# Nanobody variants against the sulfur acceptor protein CsdE

The target is CsdE from Gammaproteobacteria: MTELNRNAIQAQLKACTSKEATFKELVSLSKQLERLTDAEKIEENKVKGCESAVWLIERQENGVCSFKADSDAKLMRGVLMVILSLANGHSKAELQATDLAAELNEFNLSSYLTSSRTNGILGILQQIQT

The starting nanobody, numbered sequentially along its chain, is: QLQLQESGPGLVKPSETLSLTCTVSGGSVSSLFYGWGWIRQPPGKGLEWIGHIYAIGIPYYNPSLENRVTISVDTSKNQFSLKLSSVTAADTAVYYCARVSDVVDYYVTVDVRGQGTLVTVSS

Computed backbone of the complex, before any changes:
Amino acid sequence: MTELNRNAIQAQLKACTSKEATFKELVSLSKQLERLTDAEKIEENKVKGCESAVWLIERQENGVCSFKADSDAKLMRGVLMVILSLANGHSKAELQATDLAAELNEFNLSSYLTSSRTNGILGILQQIQT
Amino acid sequence: QLQLQESGPGLVKPSETLSLTCTVSGGSVSSLFYGWGWIRQPPGKGLEWIGHIYAIGIPYYNPSLENRVTISVDTSKNQFSLKLSSVTAADTAVYYCARVSDVVDYYVTVDVRGQGTLVTVSS
């Protein structure tokens, strides 16, 4: 499940003291993302408004959401690992009640979140809460 | 639709600096998720990666060229550039600017590439 994975990811990113260290950690995280199949990478699963291609798939079992995601861009895949660690294992009601952008901000990713250049990430978070 | 276009002199004298600019349209060089880079193809040879840079300021250069190469981004003009110093005839090639989507082990994946521009190094 994702809670232990979240804590490890957060600790690793918070330990980064430079842009280069954060970049290398995101690359490392990108390698851990379970990739979607070609059958899953269809237009219906595509997140709108992202500059890179991003796919997001939601499943619910026993009221608990489980998301899978992928992207053509390696660094986006690293960010998706963080996002999935926040979102997986919760009910839709819990996700809707949570400020996911604020929680994502706790991962030492401000250079990826605080500018107009992060429009795609906010769209992904919004779709998770819908 | 993202498009990349090279510009710069087609003829450069030996020992001088080769300088090229890539103009990006239909997208932004400020995108944090892509690398912005240069590849070249010398006559009769395969493609050679020169380097790329991420908008956060982290460059990656081919080790064989790294002491002569600078790649930079100008976000105000939506451009990125190549400077290759101390050129010789061996630097004659078609130069392409490119957007780098992935790096796997030792391979750089380019998902958008310019038309290419021939640069000849000659007296």
């Amino acid at each position: 499940m994702t809670e232990l994975n979240r804590n490890a990811i957060q600790a690793q990113l918070k330990a980064c003291t430079s842009k280069e260290a954060t970049f290398k950690e995101l690359v490392s995280l990108s390698k851990q993302l379970e990739r979607l199949t070609d059958a899953e990478k269809i237009e219906e699963n595509k997140v709108k408004g992202c500059e890179s291609a991003v796919w997001l798939i939601e499943r619910q079992e026993n009221g608990v959401c489980s998301f899978k995601a992928d992207s053509d861009a390696k660094l986006m895949r690293g960010v998706l690992m963080v996002i999935l660690s926040l979102a997986n294992g919760h009910s839709k009601a819990e996700l809707q009640a949570t400020d996911l952008a604020a929680e994502l901000n706790e991962f030492n990713l401000s250079s990826y979140l605080t500018s107009s250049r992060t429009n795609g990430i906010l769209g992904i978070l919004q779709q998770i809460q819908t | 639709q993202l498009q990349l276009q090279e510009s710069g002199p087609g003829l450069v004298k030996p020992s001088e600096t080769l300088s090229l600019t890539c103009t990006v349209s239909g997208g932004s060089v400020s995108s944090l998720f892509y690398g912005w880079g240069w590849i070249r193809q010398p006559p009769g040879k395969g493609l050679e990666w020169i380097g790329h840079i991420y908008a956060i300021g982290i460059p990656y250069y081919n080790p064989s060229l790294e002491n002569r190469v600078t790649i930079s981004v100008d976000t105000s003009k939506n451009q990125f550039s190549l400077k290759l110093s101390s050129v010789t005839a061996a630097d004659t090639a078609v130069y392409y600017c490119a957007r780098v989507s992935d790096v796997v082990d030792y391979y750089v994946t380019v998902d958008v590439r310019g038309q290419g521009t021939l640069v000849t190094v000659s007296s």

All structures and binding outcomes here are computational estimates, and none has been measured.

## The CDR2 aromatics and the CDR3 salt bridges

Y54P probably impairs binding severely. In the starting design, Tyr54 of the binder's CDR2 rests against the target's Phe23 and Leu75, both in helices. With proline there, the nanobody cannot be placed reliably. Losing the ring would uncover this hydrophobic patch, and proline may also distort the loop backbone.

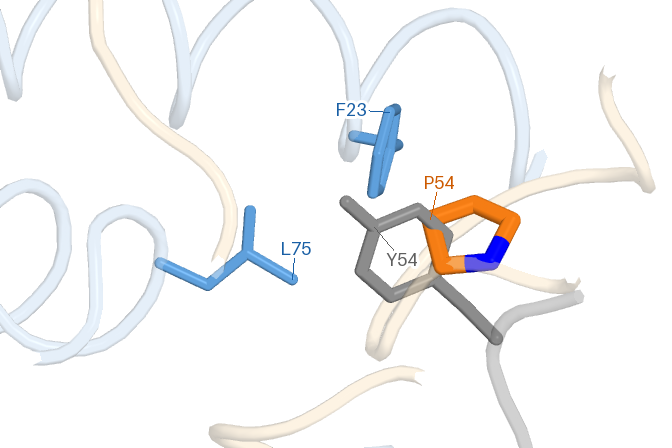
Y54P laid onto the earlier pose, with the old side chain gray, the new one orange, and target Phe23 and Leu75 blue. Only one of the repeated predictions is pictured each time, with dashes for its possible hydrogen bonds; the text follows the consensus of the predictions, so the two can differ.

The binder is altered by D102E, and its predicted grip loosens. Asp102 in CDR3 forms salt bridges with the target's Lys74 and Arg77, whereas the glutamate variant has no dependable pose. The charge is the same, so I suspect that the extra methylene puts the carboxylate out of position.

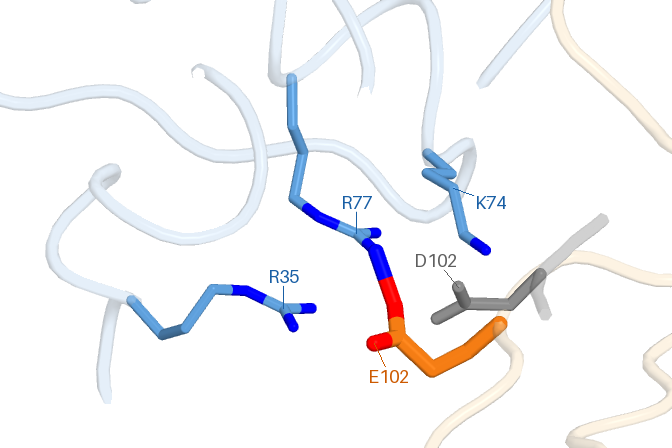
D102E beside target Arg35, Lys74 and Arg77.

Y60D leaves the modelled hold looser than that of the running best, which is still the starting design. Tyr60 in CDR2 lies against target Phe23, and the aspartate variant's placement is uncertain. A short, charged side chain that prefers water is presumably a poor partner for a phenyl ring.

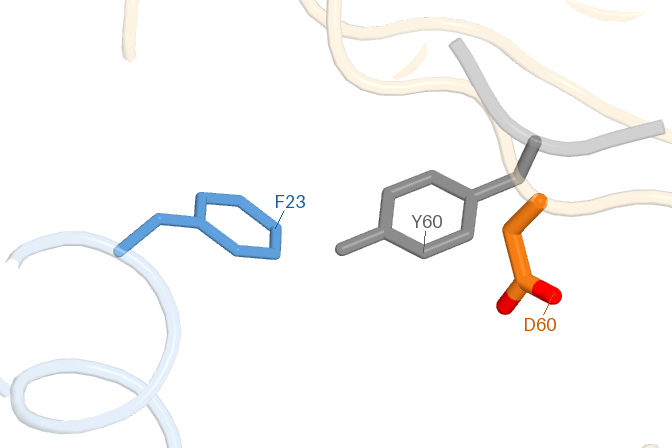
Y60D beside target Phe23.

## The hydrophobic surface around target Leu75 and Phe23

Following F33M, the complex shows improved predicted binding, and this variant becomes the running best. Phe33 in CDR1 touches the target's Leu75, Met76, Val79, Tyr112 and Ile121. Met33 keeps Leu75 and Met76, gives up the others and reaches Asn119. The contacts alone do not explain the gain, though a flexible hydrophobic chain may settle against these helical residues more comfortably than a rigid ring.

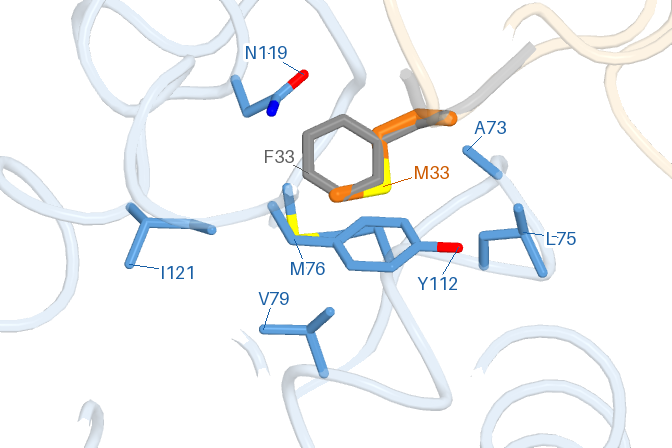
F33M among target Leu75, Met76, Val79, Tyr112, Asn119 and Ile121.

I56R, made with Met33 in place, is a probable large impairment. Ile56 in CDR2 leans on target Phe23, and with arginine no trustworthy arrangement emerges. The long, charged side chain may be hard to accommodate there, especially with the target's positively charged Lys19 nearby.

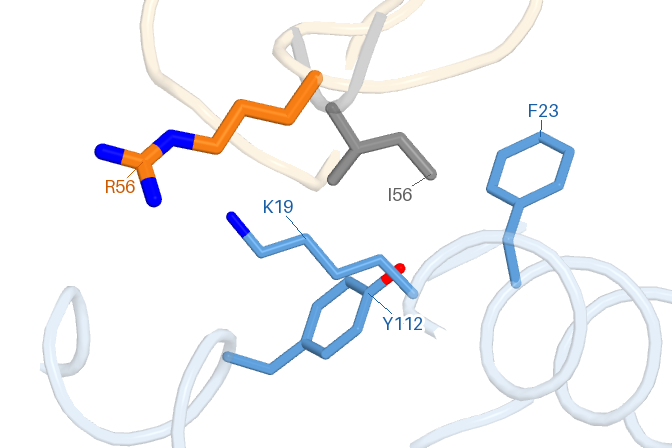
I56R laid onto the earlier pose, with target Lys19, Phe23 and Tyr112.

The swap Y54R is predicted to loosen the binder's grip greatly. The tyrosine covers target Phe23 and Leu75, while the arginine variant has no well-defined position. Arginine lacks proline's backbone restrictions, so this result points toward a need for the tyrosine side chain itself.

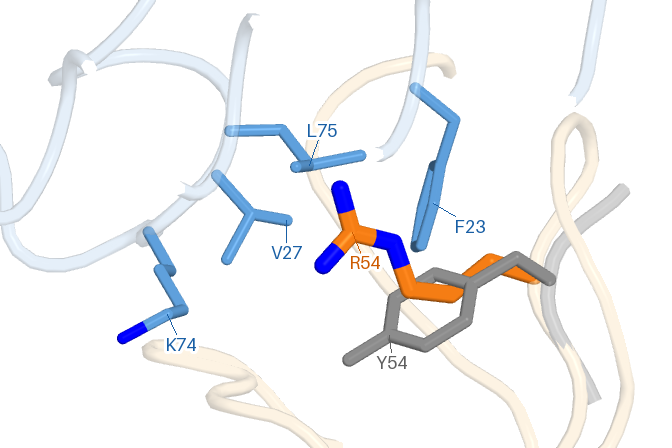
Y54R laid onto the earlier pose, with target Phe23, Val27, Lys74 and Leu75.

## The basic patch at target Arg77

D102E, now in the Met33 background, leaves the computed hold far looser than that of the running best. Here the binder's Asp102 forms its salt bridge with target Arg77 alone, and glutamate again leaves the pose unresolved. A penalty in both backgrounds suggests that the reach of this acid matters, and that negative charge is not enough.

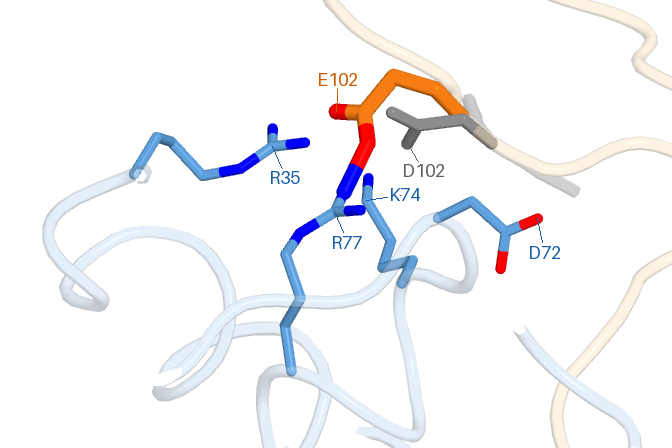
D102E beside target Arg35, Asp72, Lys74 and Arg77.

## CDR2 against the target's Phe23 helix

Following I56V, the complex shows greatly improved predicted binding, and Val56 joins Met33 in the running best. Where isoleucine touches only target Phe23, the smaller valine meets Lys19, Glu20 and Phe23. My reading is that trimming a carbon lets CDR2 sit closer to the helix while keeping a branched hydrophobic side chain.

The change spreads to the binder's other loops. Leu32 gains target Ser111, Met33 gains target Tyr112, and Arg99 forms a salt bridge with target Glu51. Meanwhile the binder's Ser31 loses its hydrogen bond to Glu51, and its Tyr34 stops packing against Glu51 and Ser52. The benefit may therefore come from a broader resettling of the interface.

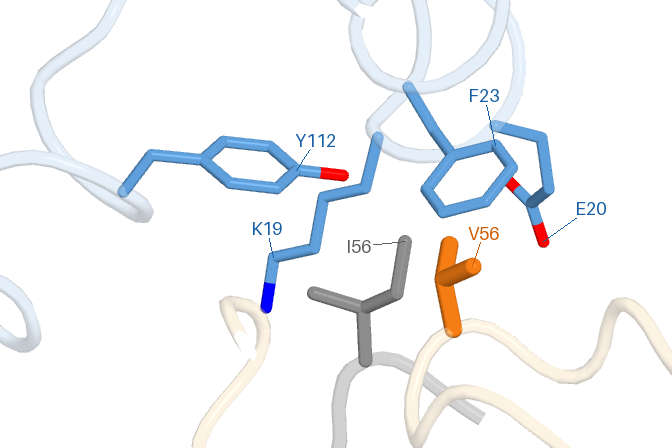
I56V beside target Lys19, Glu20, Phe23 and Tyr112.

V56L probably weakens binding by a wide margin. The binder's Val56 fits against target Lys19, Glu20 and Phe23, but the leucine variant cannot be positioned with confidence. Isoleucine, leucine and arginine are all larger than valine and all fare worse, which suggests that space is tight here.

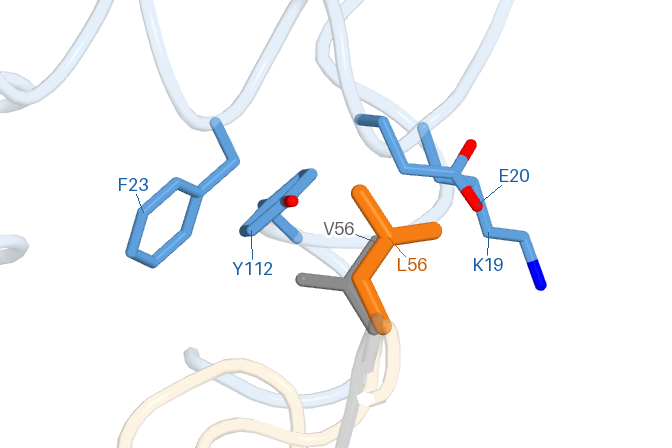
V56L laid onto the earlier pose, with target Lys19, Glu20, Phe23 and Tyr112.

## The target's Glu51 loop

When the binder takes Y34R, its predicted grip loosens sharply. In the running best, Tyr34 of CDR1 hydrogen-bonds to the target's Glu51, Ser52 and Asn119. Arginine might seem a natural partner for that glutamate, yet it yields no credible pose. The site seems better suited to a hydroxyl held on a rigid ring than to a flexible cation.

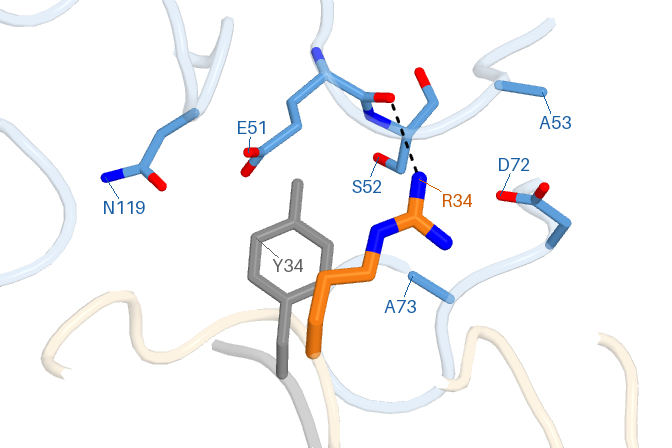
Y34R among target Glu51, Ser52, Asp72, Ala73 and Asn119.

R99N leaves the expected hold about as it was, so the running best keeps Arg99. This CDR3 arginine forms the salt bridge with target Glu51, whereas asparagine only grazes target Arg117. The bridge apparently adds little, perhaps because the attraction only just repays the cost of taking both charges out of water.

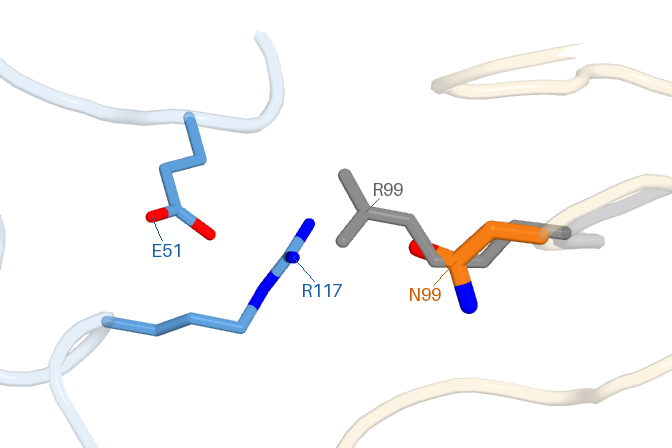
R99N beside target Glu51 and Arg117.

## CDR1 against the target's Tyr112 loop

Following L32D, the modelled complex binds much less well. Leu32 in CDR1 nestles against the target's Lys19, Ser111 and Tyr112, and aspartate retains only Tyr112. The binder's Met33 picks up target Asn119, and its Tyr34 picks up Ser52 and Ala73, without making up the loss. Despite the nearby lysine, this spot appears to prefer nonpolar bulk to a complementary charge.

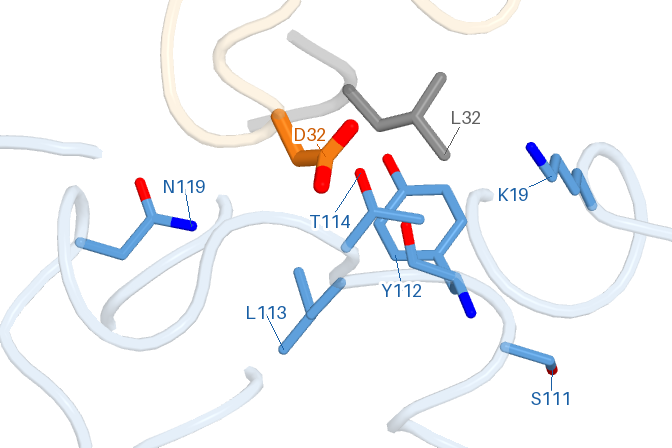
L32D among target Lys19, Ser111, Tyr112 and Asn119.

L32T is a probable large impairment. Threonine keeps target Tyr112 but loses Lys19 and Ser111, and the nanobody shifts. Its Ser31 regains the hydrogen bond to target Glu51, Met33 meets target Asn119 and Tyr34 meets target Ser52, while Val56 comes away from target Lys19 and Glu20. Since threonine is neutral, the shared problem with aspartate is plausibly the loss of leucine's hydrophobic reach.

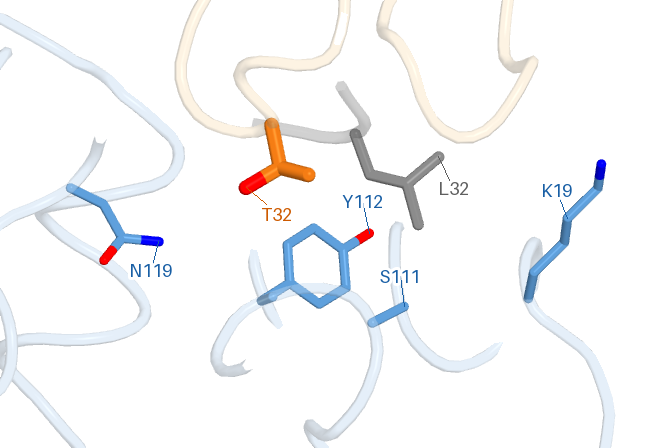
L32T beside target Lys19, Ser111, Tyr112 and Asn119.

## CDR1 and CDR2 at target Leu75

The binder is altered by Y54I, and its computed grip becomes far weaker. Tyr54 spans the target's Phe23 and Leu75, whereas the isoleucine variant has no settled placement. Hydrophobicity alone seems insufficient, possibly because a short, branched chain cannot cover the same surface as a flat ring.

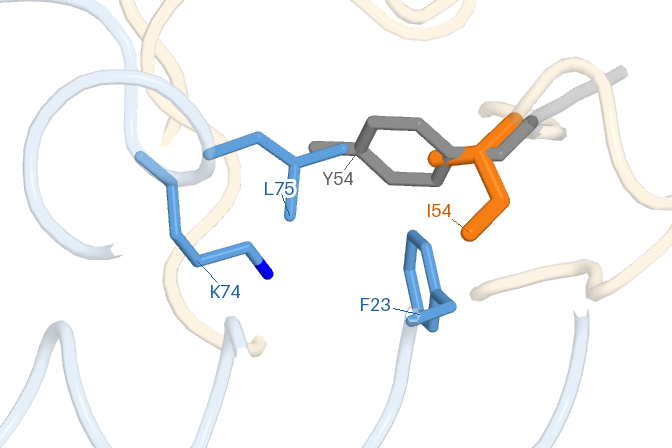
Y54I laid onto the earlier pose, with target Phe23, Lys74 and Leu75.

M33H leaves the predicted hold much looser than that of the running best. The binder's Met33 now lies among target Leu75, Met76, Val79 and Tyr112, and with histidine the binding mode is unclear. A rigid, polar ring is likely a poor match for this greasy site. Together with the phenylalanine result, this argues for a pliable nonpolar chain.

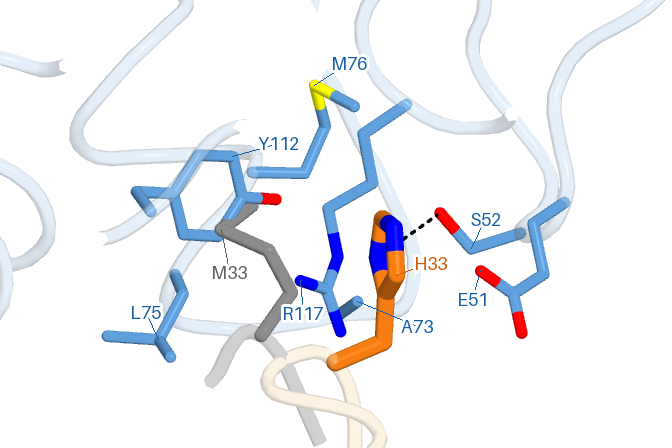
M33H among target Ala73, Leu75, Met76 and Tyr112.

Following Y54F, the complex shows severely impaired predicted binding. Phenylalanine preserves the ring that Tyr54 lays against target Phe23 and Leu75, yet no reliable pose results. Only the hydroxyl is missing, and no hydrogen bond from it to the target is seen, so the contacts do not explain the loss. It might support the binder's own loop conformation, but that is conjecture.

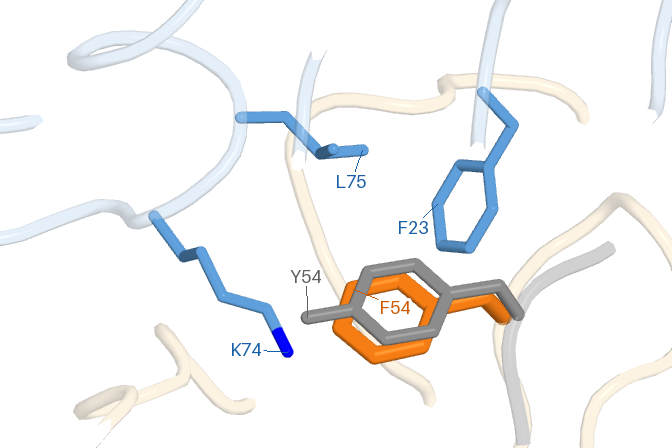
Y54F beside target Phe23, Lys74 and Leu75.

## CDR3 along the target's Ala73 loop

S101L is a probable improvement in binding, and it is carried into the running best. Ser101 in CDR3 touches target Ala73 and makes a backbone-to-backbone hydrogen bond with target Lys74. Leucine preserves both and extends to target Asp72, while the binder's Tyr34 regains packing against target Glu51. The hydrogen bond does not use the serine hydroxyl, which likely frees the side chain to cover more surface.

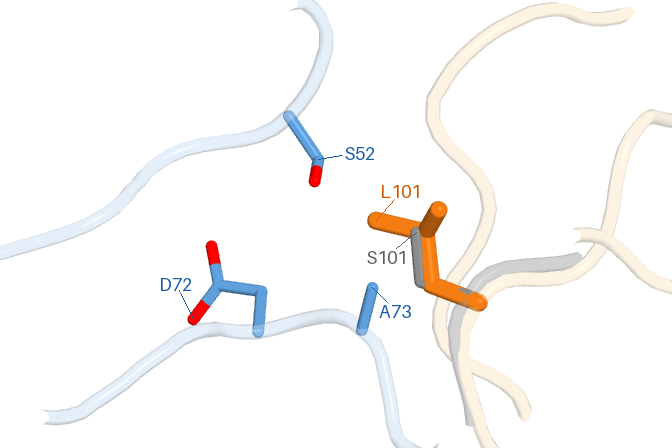
S101L beside target Ser52, Asp72 and Ala73.

## The interface as a whole

The best design overall carries F33M, I56V and S101L. It is predicted to bind far better than the starting nanobody, and its interface is modelled with confidence.

Its sequence is: QLQLQESGPGLVKPSETLSLTCTVSGGSVSSLMYGWGWIRQPPGKGLEWIGHIYAVGIPYYNPSLENRVTISVDTSKNQFSLKLSSVTAADTAVYYCARVLDVVDYYVTVDVRGQGTLVTVSS

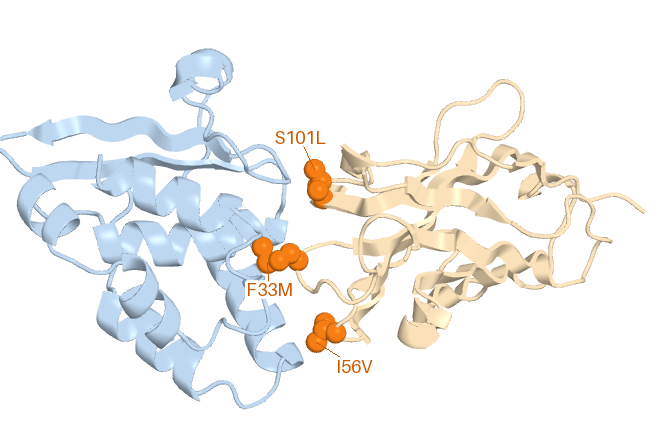
The whole final complex, with the target pale blue, the binder pale orange and the side chains that differ from the start as orange spheres.

The predictions favor a closely fitted hydrophobic cover for the target's helical surface around Phe23 and Leu75. In the binder's CDR2, that means tyrosine specifically at 54, a small valine at 56 and tyrosine over aspartate at 60. Ile58 also contacts target Glu20 and Phe23, but is never varied. In CDR1, they favor flexible Met33 against target Leu75, Met76 and Val79, Leu32 reaching to target Lys19, Ser111 and Tyr112, and Tyr34 beside target Glu51.

In CDR3, the preference is for a short acid at 102, paired with target Arg77, and for leucine at 101 with its backbone hydrogen bond to target Lys74 intact. The salt bridge from the binder's Arg99 looks dispensable.

The swaps to avoid, on these predictions, put charged or polar side chains on the hydrophobic surface, add bulk at binder position 56, or replace Tyr34 with arginine. Conservative swaps deserve as much caution as radical ones, since a methylene more at 102 or a hydroxyl less at 54 can cost a great deal of predicted binding.